Target, a bacterial polymerase nucleotidyl transferase domain-containing protein: MRREQVMTVLGSYFEEIRRRFGVVSLRLFGSVARDEAVSASDIDILVDFGGPAGFSQYMDLLFFLEGLLGGSVDLVTVRGLRDELREDIQREAIRVA

Starting minibinder: SRAELRRVALEIIRSVLGPNPPITPAEARRDIEQFVDAVEASGDLEAAAALFRGFLENVYPQQ

Modelled complex:
Amino acid sequence: MRREQVMTVLGSYFEEIRRRFGVVSLRLFGSVARDEAVSASDIDILVDFGGPAGFSQYMDLLFFLEGLLGGSVDLVTVRGLRDELREDIQREAIRVA
Amino acid sequence: SRAELRRVALEIIRSVLGPNPPITPAEARRDIEQFVDAVEASGDLEAAAALFRGFLENVYPQQ
């Protein structure tokens, strides 16, 4: 999927995602956000749960997103984001609205 | 047994996050129990372990 398609699908489901999984925000980053993705690319998603995220909550959202987008998703929290990448990702990340 | 699965979870946490993981006891307990529940529900330790490693790598700061 291209960037615009991913953003449209995530935007359409955002209220359900927020309600079901306790999500505060989602952001797209990486090759899809840069519109550089190839067919085998993971879809990189930065999630803010508004607090600590447990294994079940994380996995439930991950599987939902993979089913929704029809592809492999790399789901990362702000806390899990590597320090050396934070500034670059904040510049490129696109907030789902 | 659940006790054995808890020990497996602890080994995975140490392997992914190091000997002094940046997680609280409450976080560790929650994640370990949820991993054990996932193994029991699926009957597939290897698959659950792979998912657990991915979770730890993407949710907590790494060494």

All structures and binding effects below were predicted rather than measured, and may be mistaken.

## Variant 1: F55→W

Binder F55, in helix 3, lay against target G54, F55 and Y58. With F55→W, the binder was predicted to bind far less avidly than the starting design, which remained the current lead. No reliable bound arrangement emerged, possibly because the larger indole did not fit the space occupied by the phenyl ring.

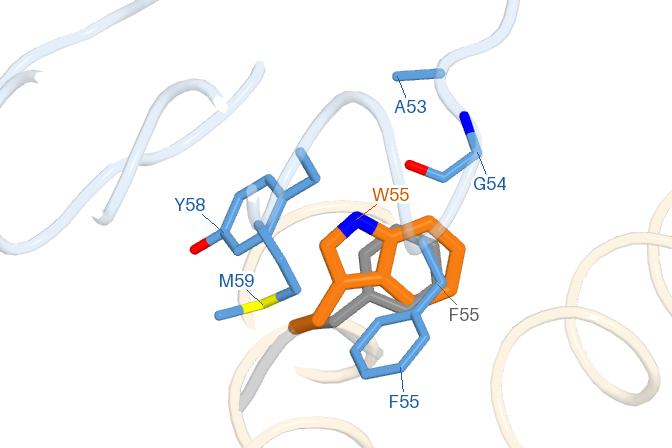
F55→W overlaid on the earlier pose, with the old side chain gray, the new one orange, and target A53, G54, F55, Y58 and M59 blue. Here and below, any dashes link polar atoms that lie close in one sampled model; some don't hold up in repeat predictions, and the text doesn't count them.

## Variant 2: L51→Q

Binder L51, in helix 3, touched a hydrophobic patch formed by target F55, M59 and F63. L51→Q was predicted to make the binder a looser partner and was not kept. The binder docked differently, and its glutamine made no consistent target contact. A polar amide was probably a poor replacement for leucine on this nonpolar surface.

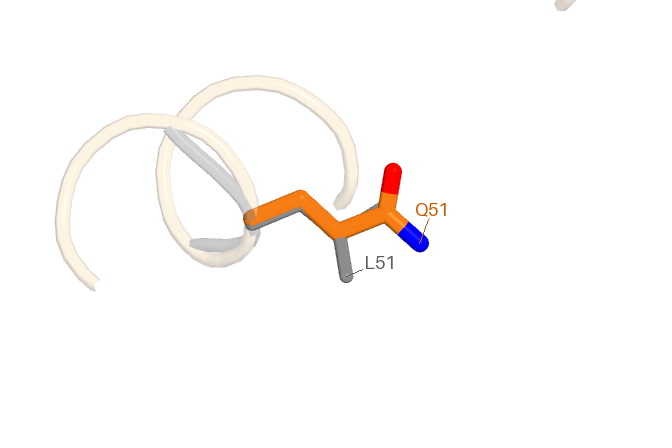
L51→Q, with the old binder overlaid on the new pose.

## Variant 3: D31→L/F52→S

Binder D31, in helix 2, hydrogen-bonded to the backbone of target F55, while binder F52, in helix 3, rested against that same residue. The modelled grip of D31→L/F52→S loosened greatly, and the pair was discarded. The complex could not be placed with confidence. Loss of the hydrogen bond, the aromatic packing or both could have been responsible.

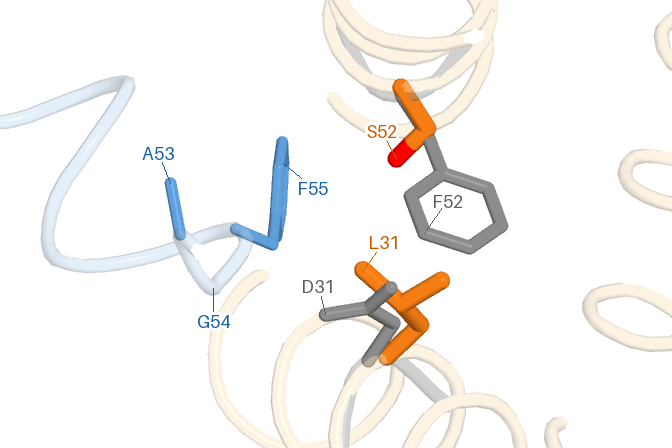
D31→L/F52→S overlaid on the earlier pose, beside target A53, G54 and F55.

## Variant 4: N58→R

Binder N58, in helix 3, hydrogen-bonded to target Y58, D74 and the L75 backbone. It also touched target Y58, L75 and V76, and its own backbone bonded to target T77. N58→R undermined the predicted interaction, leaving the current lead in place. The pose changed, and the arginine found no lasting partner. Although its charge complemented target D74, it was probably too long to reproduce the close-range bonds of asparagine.

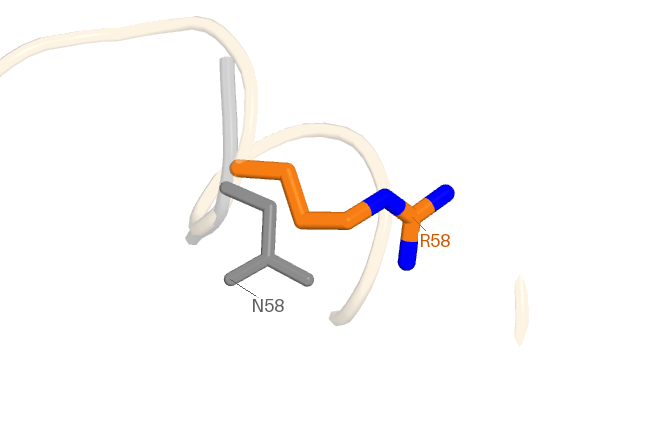
N58→R, with the old binder superposed on the new pose.

## Variant 5: N58→F

N58→F put an aromatic ring in place of the binder amide that bonded to target Y58, D74 and L75. The variant showed a large loss in computed affinity relative to the current lead and was dropped. No dependable pose was obtained, plausibly because phenylalanine added bulk while offering none of those side-chain hydrogen bonds.

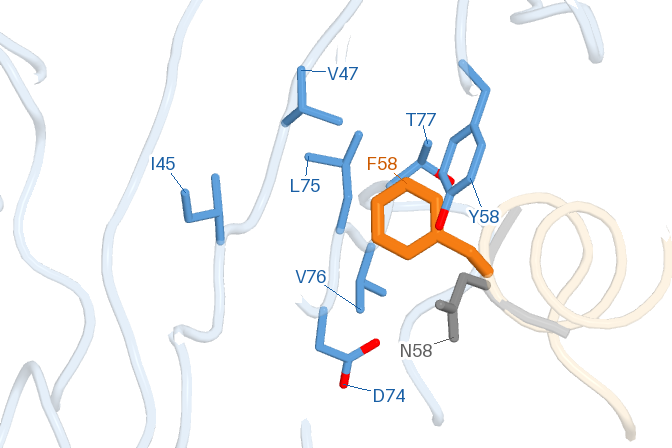
N58→F overlaid on the earlier pose, near target Y58, D74, L75, V76 and T77.

## Variant 6: Q34→E/A38→V

In helix 2, binder Q34 touched target F55 and S56 and hydrogen-bonded to their backbones, whereas binder A38 only grazed target F55. The binder with Q34→E/A38→V was expected to bind more avidly than the starting design, and it became the current lead.

Binder E34 kept the hydrogen bonds and the packing against target F55, and binder V38 reached target F55 and M59. Elsewhere, binder F55 and V59 gained contact with target A53. Binder R30 no longer packed against target G54, and hydrogen bonds from binder D31 to target F55 and from the binder N58 backbone to the target T77 side chain disappeared. Valine may have covered the hydrophobic patch more fully, and glutamate may have better suited the backbone NH groups, but neither mutation was tested alone.

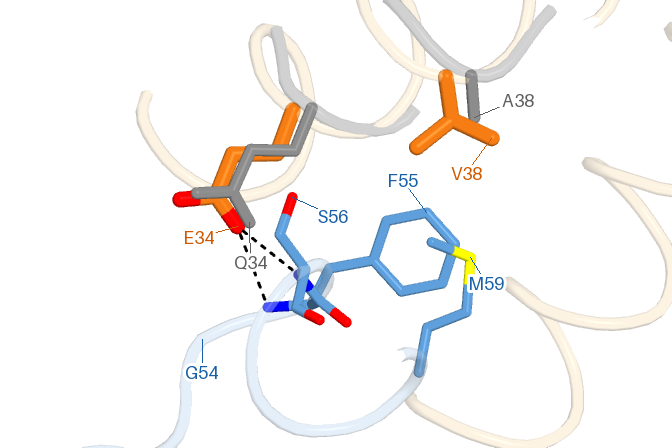
Q34→E/A38→V beside target G54, F55, S56 and M59.

## Variant 7: A48→V

Binder A48, in helix 3, made only marginal contact with target F55. With A48→V, the target was predicted to find the binder a tighter partner, and the mutation joined the current lead. The valine packed against target F55, the binder N58 backbone regained its lost bond to target T77, and binder V59 formed a backbone-to-backbone bond with target G80. The added methyl groups likely filled a gap beside the target's aromatic ring.

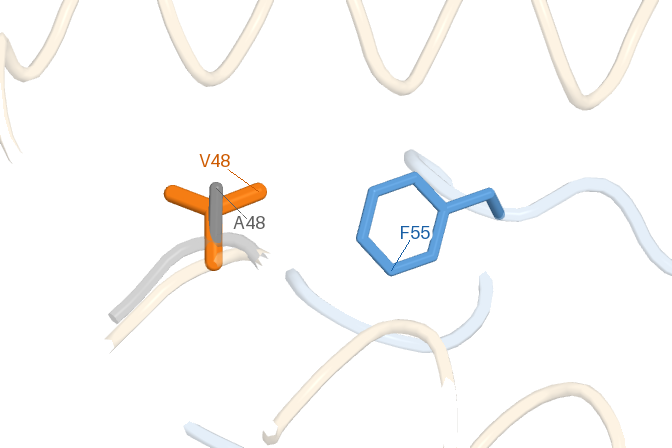
A48→V beside target F55.

## Variant 8: F55→I

Binder F55 now contacted target A53, G54, F55 and Y58. The computed grip of the F55→I variant loosened sharply, so phenylalanine was retained. No trustworthy pose was found. Hydrophobicity alone appeared insufficient here, as a shorter, branched side chain could not supply the flat face of the ring.

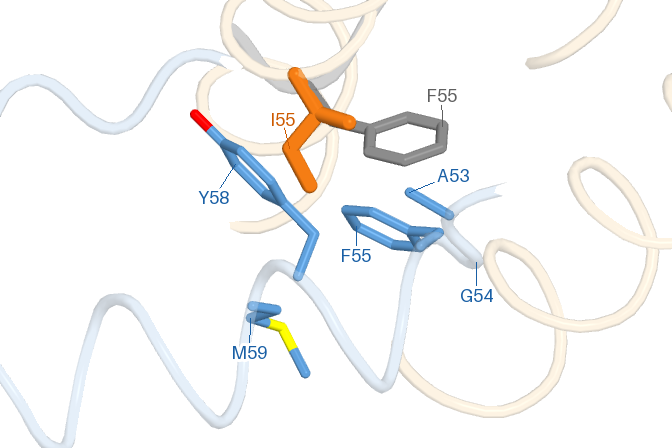
F55→I overlaid on the earlier pose, near target A53, G54, F55, Y58 and M59.

## Variant 9: F52→A

F52→A reduced to a methyl group a binder ring that leaned on target F55. The modelled interaction was severely undermined, and the current lead stood. The binder's placement became uncertain, suggesting that the ring helped enclose target F55 and perhaps supported the binder's own helices. Loss of this ring might therefore have sufficed to explain variant 3, although the effect of D31→L remained unknown.

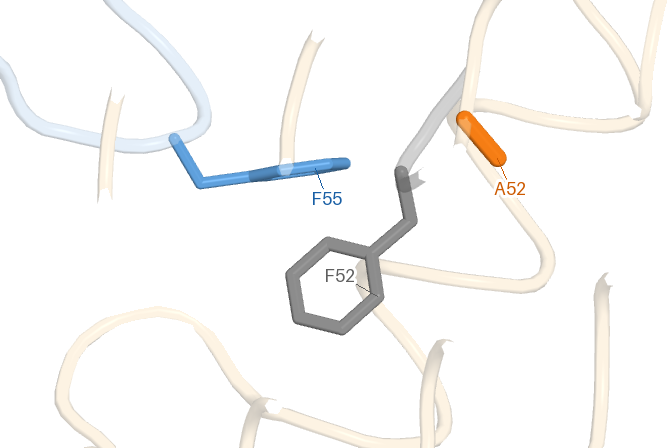
F52→A beside target F55.

## Variant 10: P61→Q

Binder P61, in the loop after helix 3, rested against target R79. After P61→Q, the binder showed a loss in predicted affinity relative to the current lead, and proline was kept. The glutamine only brushed target R79, G80, L81 and R82, while binder V59 gained packing against target T77. These contacts apparently did not compensate for the compact ring and backbone restraint of proline.

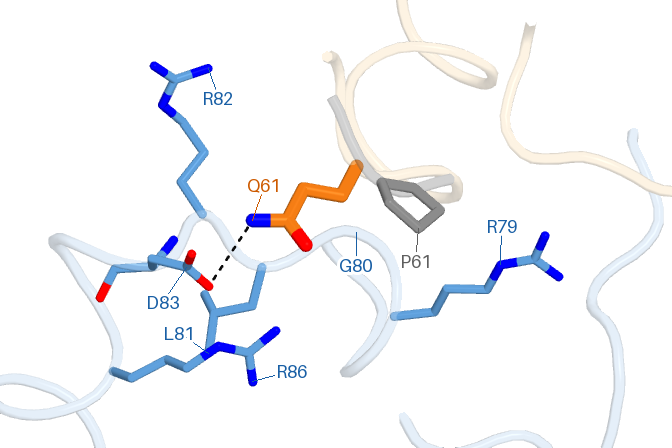
P61→Q near target R79, G80, L81 and R82.

## Variant 11: Y60→N

Binder Y60, in the same loop, also lay against target R79. The binder with Y60→N was predicted to bind much less avidly than the current lead and was set aside. Its bound position could not be established. An aromatic ring offers arginine a broad surface and potential cation–π attraction, which a small amide probably could not replace.

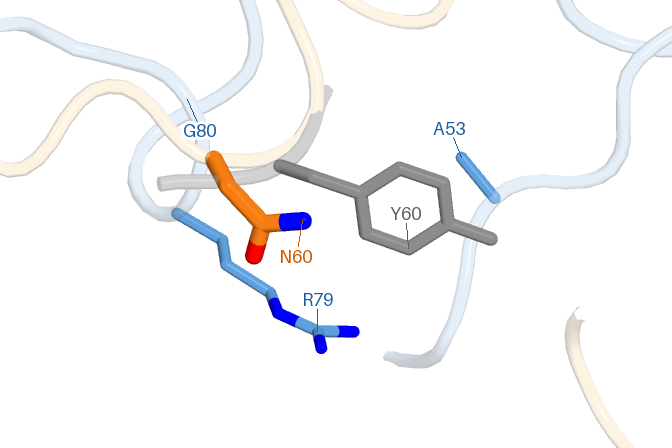
Y60→N overlaid on the earlier pose, near target A53, R79 and G80.

## Variant 12: P22→D

Binder P22, in the loop before helix 2, hydrogen-bonded through its backbone to target R79. P22→D was predicted to make the binder a tighter partner and was added to the current lead. The aspartate kept the same bond and added none, so the contacts did not explain the gain. A negative charge near the target arginine may have helped.

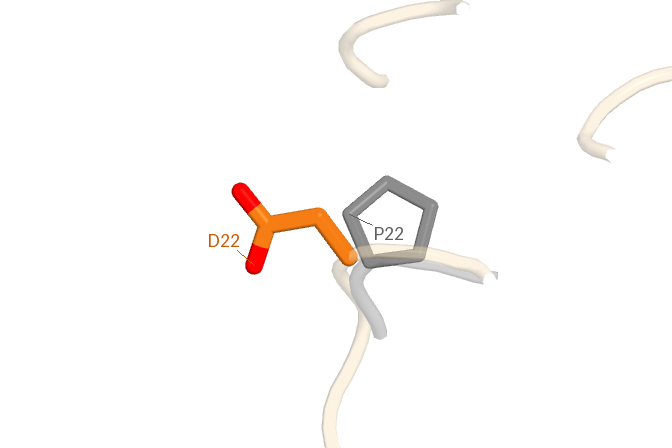
Close-up of P22→D in the binder.

## Variant 13: E34→M/N58→M

Binder E34 bonded to the backbones of target F55 and S56, and binder N58 to target Y58, D74, L75 and T77. The predicted grip of E34→M/N58→M slackened greatly, and neither mutation was adopted. No credible complex emerged. Methionine presumably removed side-chain hydrogen bonds at both sites, but the separate contributions could not be resolved.

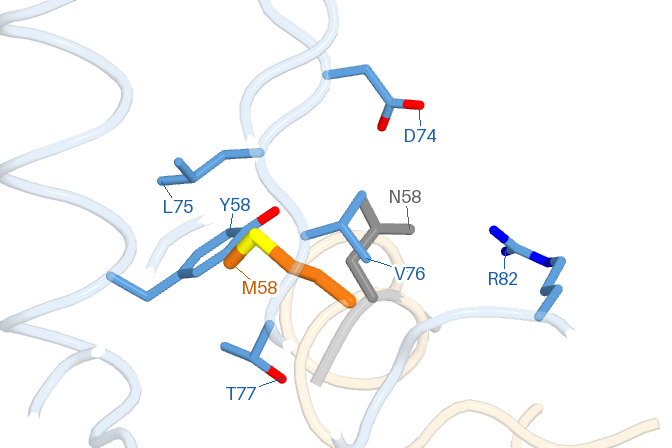
N58→M overlaid on the earlier pose, near target Y58, D74, L75, V76 and T77.

## Variant 14: N58→W

N58→W placed an indole where the binder's asparagine met target Y58 and the strand containing target D74 and L75. The mutation strongly undermined the computed interaction and was not retained. The tryptophan touched target V76 and kept the backbone bonds to target T77, but the bonds to target Y58, D74 and L75 were gone. Binder R30 regained contact with target G54, while binder V59 lost target A53. As with the other replacements here, the result suggested that the site depended on a small, polar amide.

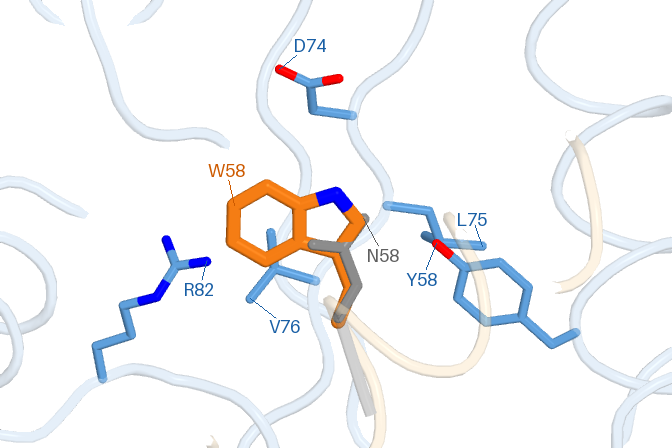
N58→W beside target Y58, D74, L75, V76 and R82.

## Variant 15: E57→D/Q62→N

Binder E57, in helix 3, scarcely reached target G80, and binder Q62, in the terminal loop, had no persistent target contact. After E57→D/Q62→N, which shortened each side chain by one methylene, predicted affinity fell far below that of the current lead, and the pair was rejected. No reliable pose was obtained, and the original contacts did not explain why. The lower helix propensity of aspartate was one possible cause, but neither mutation was isolated.

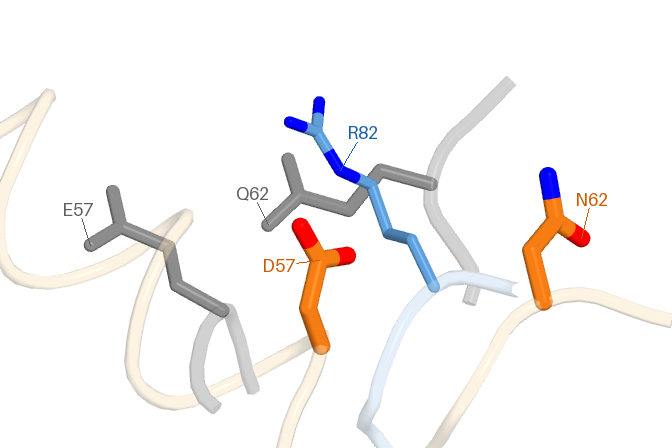
E57→D/Q62→N, shown with target R82.

## Variant 16: F55→Y

F55→Y added a hydroxyl to the binder ring seated against target A53, G54, F55 and Y58. The variant was expected to bind far less avidly than the current lead and was not carried forward. The tyrosine hydrogen-bonded to the backbones of target A53 and F55 and still packed against target G54, F55 and Y58. Binder R30 regained its contacts with target A53 and G54, whereas binder V59 lost target A53. The new bonds may not have repaid the cost of burying a hydroxyl, consistent with a site closely matched to phenylalanine in shape and polarity.

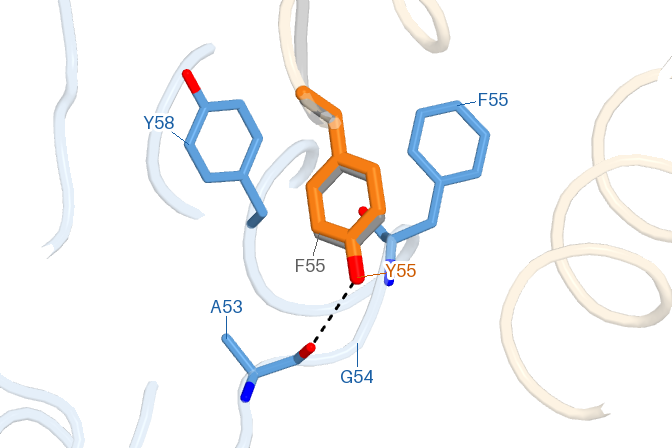
F55→Y beside target A53, G54, F55 and Y58.

## Final design and target preferences

The best design overall was variant 12, which carried P22→D/Q34→E/A38→V/A48→V. It was predicted to bind far better than the starting design, with a confidently modelled interface.

Final sequence: SRAELRRVALEIIRSVLGPNPDITPAEARRDIEEFVDVVEASGDLEAVAALFRGFLENVYPQQ

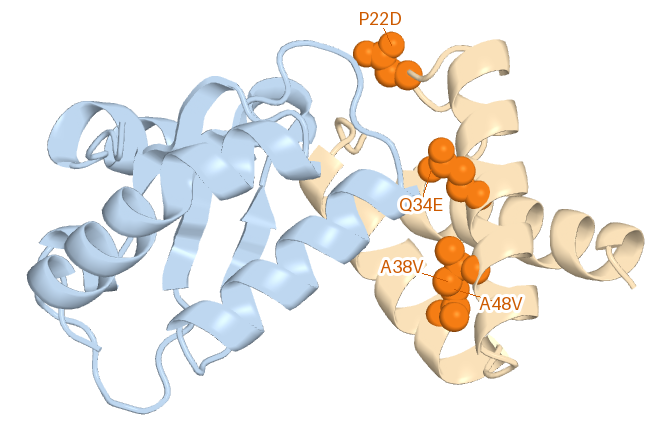
The final complex, with the target pale blue, the binder pale orange and the side chains that differ from the start as orange spheres.

The predictions favored a hydrophobic enclosure around target F55, extending toward target M59 and F63. Binder F35, V38, V48, L51, F52 and F55 supplied it. Within the binder, valine was preferred over alanine at 48, leucine over glutamine at 51, and phenylalanine over every alternative tried at 52 and 55. Binder V38 was favored jointly with E34, which bonded to the backbones of target F55 and S56.

The models also favored asparagine at binder position 58, bridging target Y58, D74 and L75. Around target R79, they preferred the rings of binder Y60 and P61 and an aspartate at binder position 22. Binder E27 formed a salt bridge to the same arginine but was never varied.

The changes to avoid, on these predictions, were replacing binder N58, altering the ring of binder F55, and exchanging packed side chains for small or polar ones. Shortening binder E57 and Q62 together was also costly despite their minimal contact. Predicted gains came from preserving the central contacts while adding modest hydrophobic bulk or an acidic residue at their edges.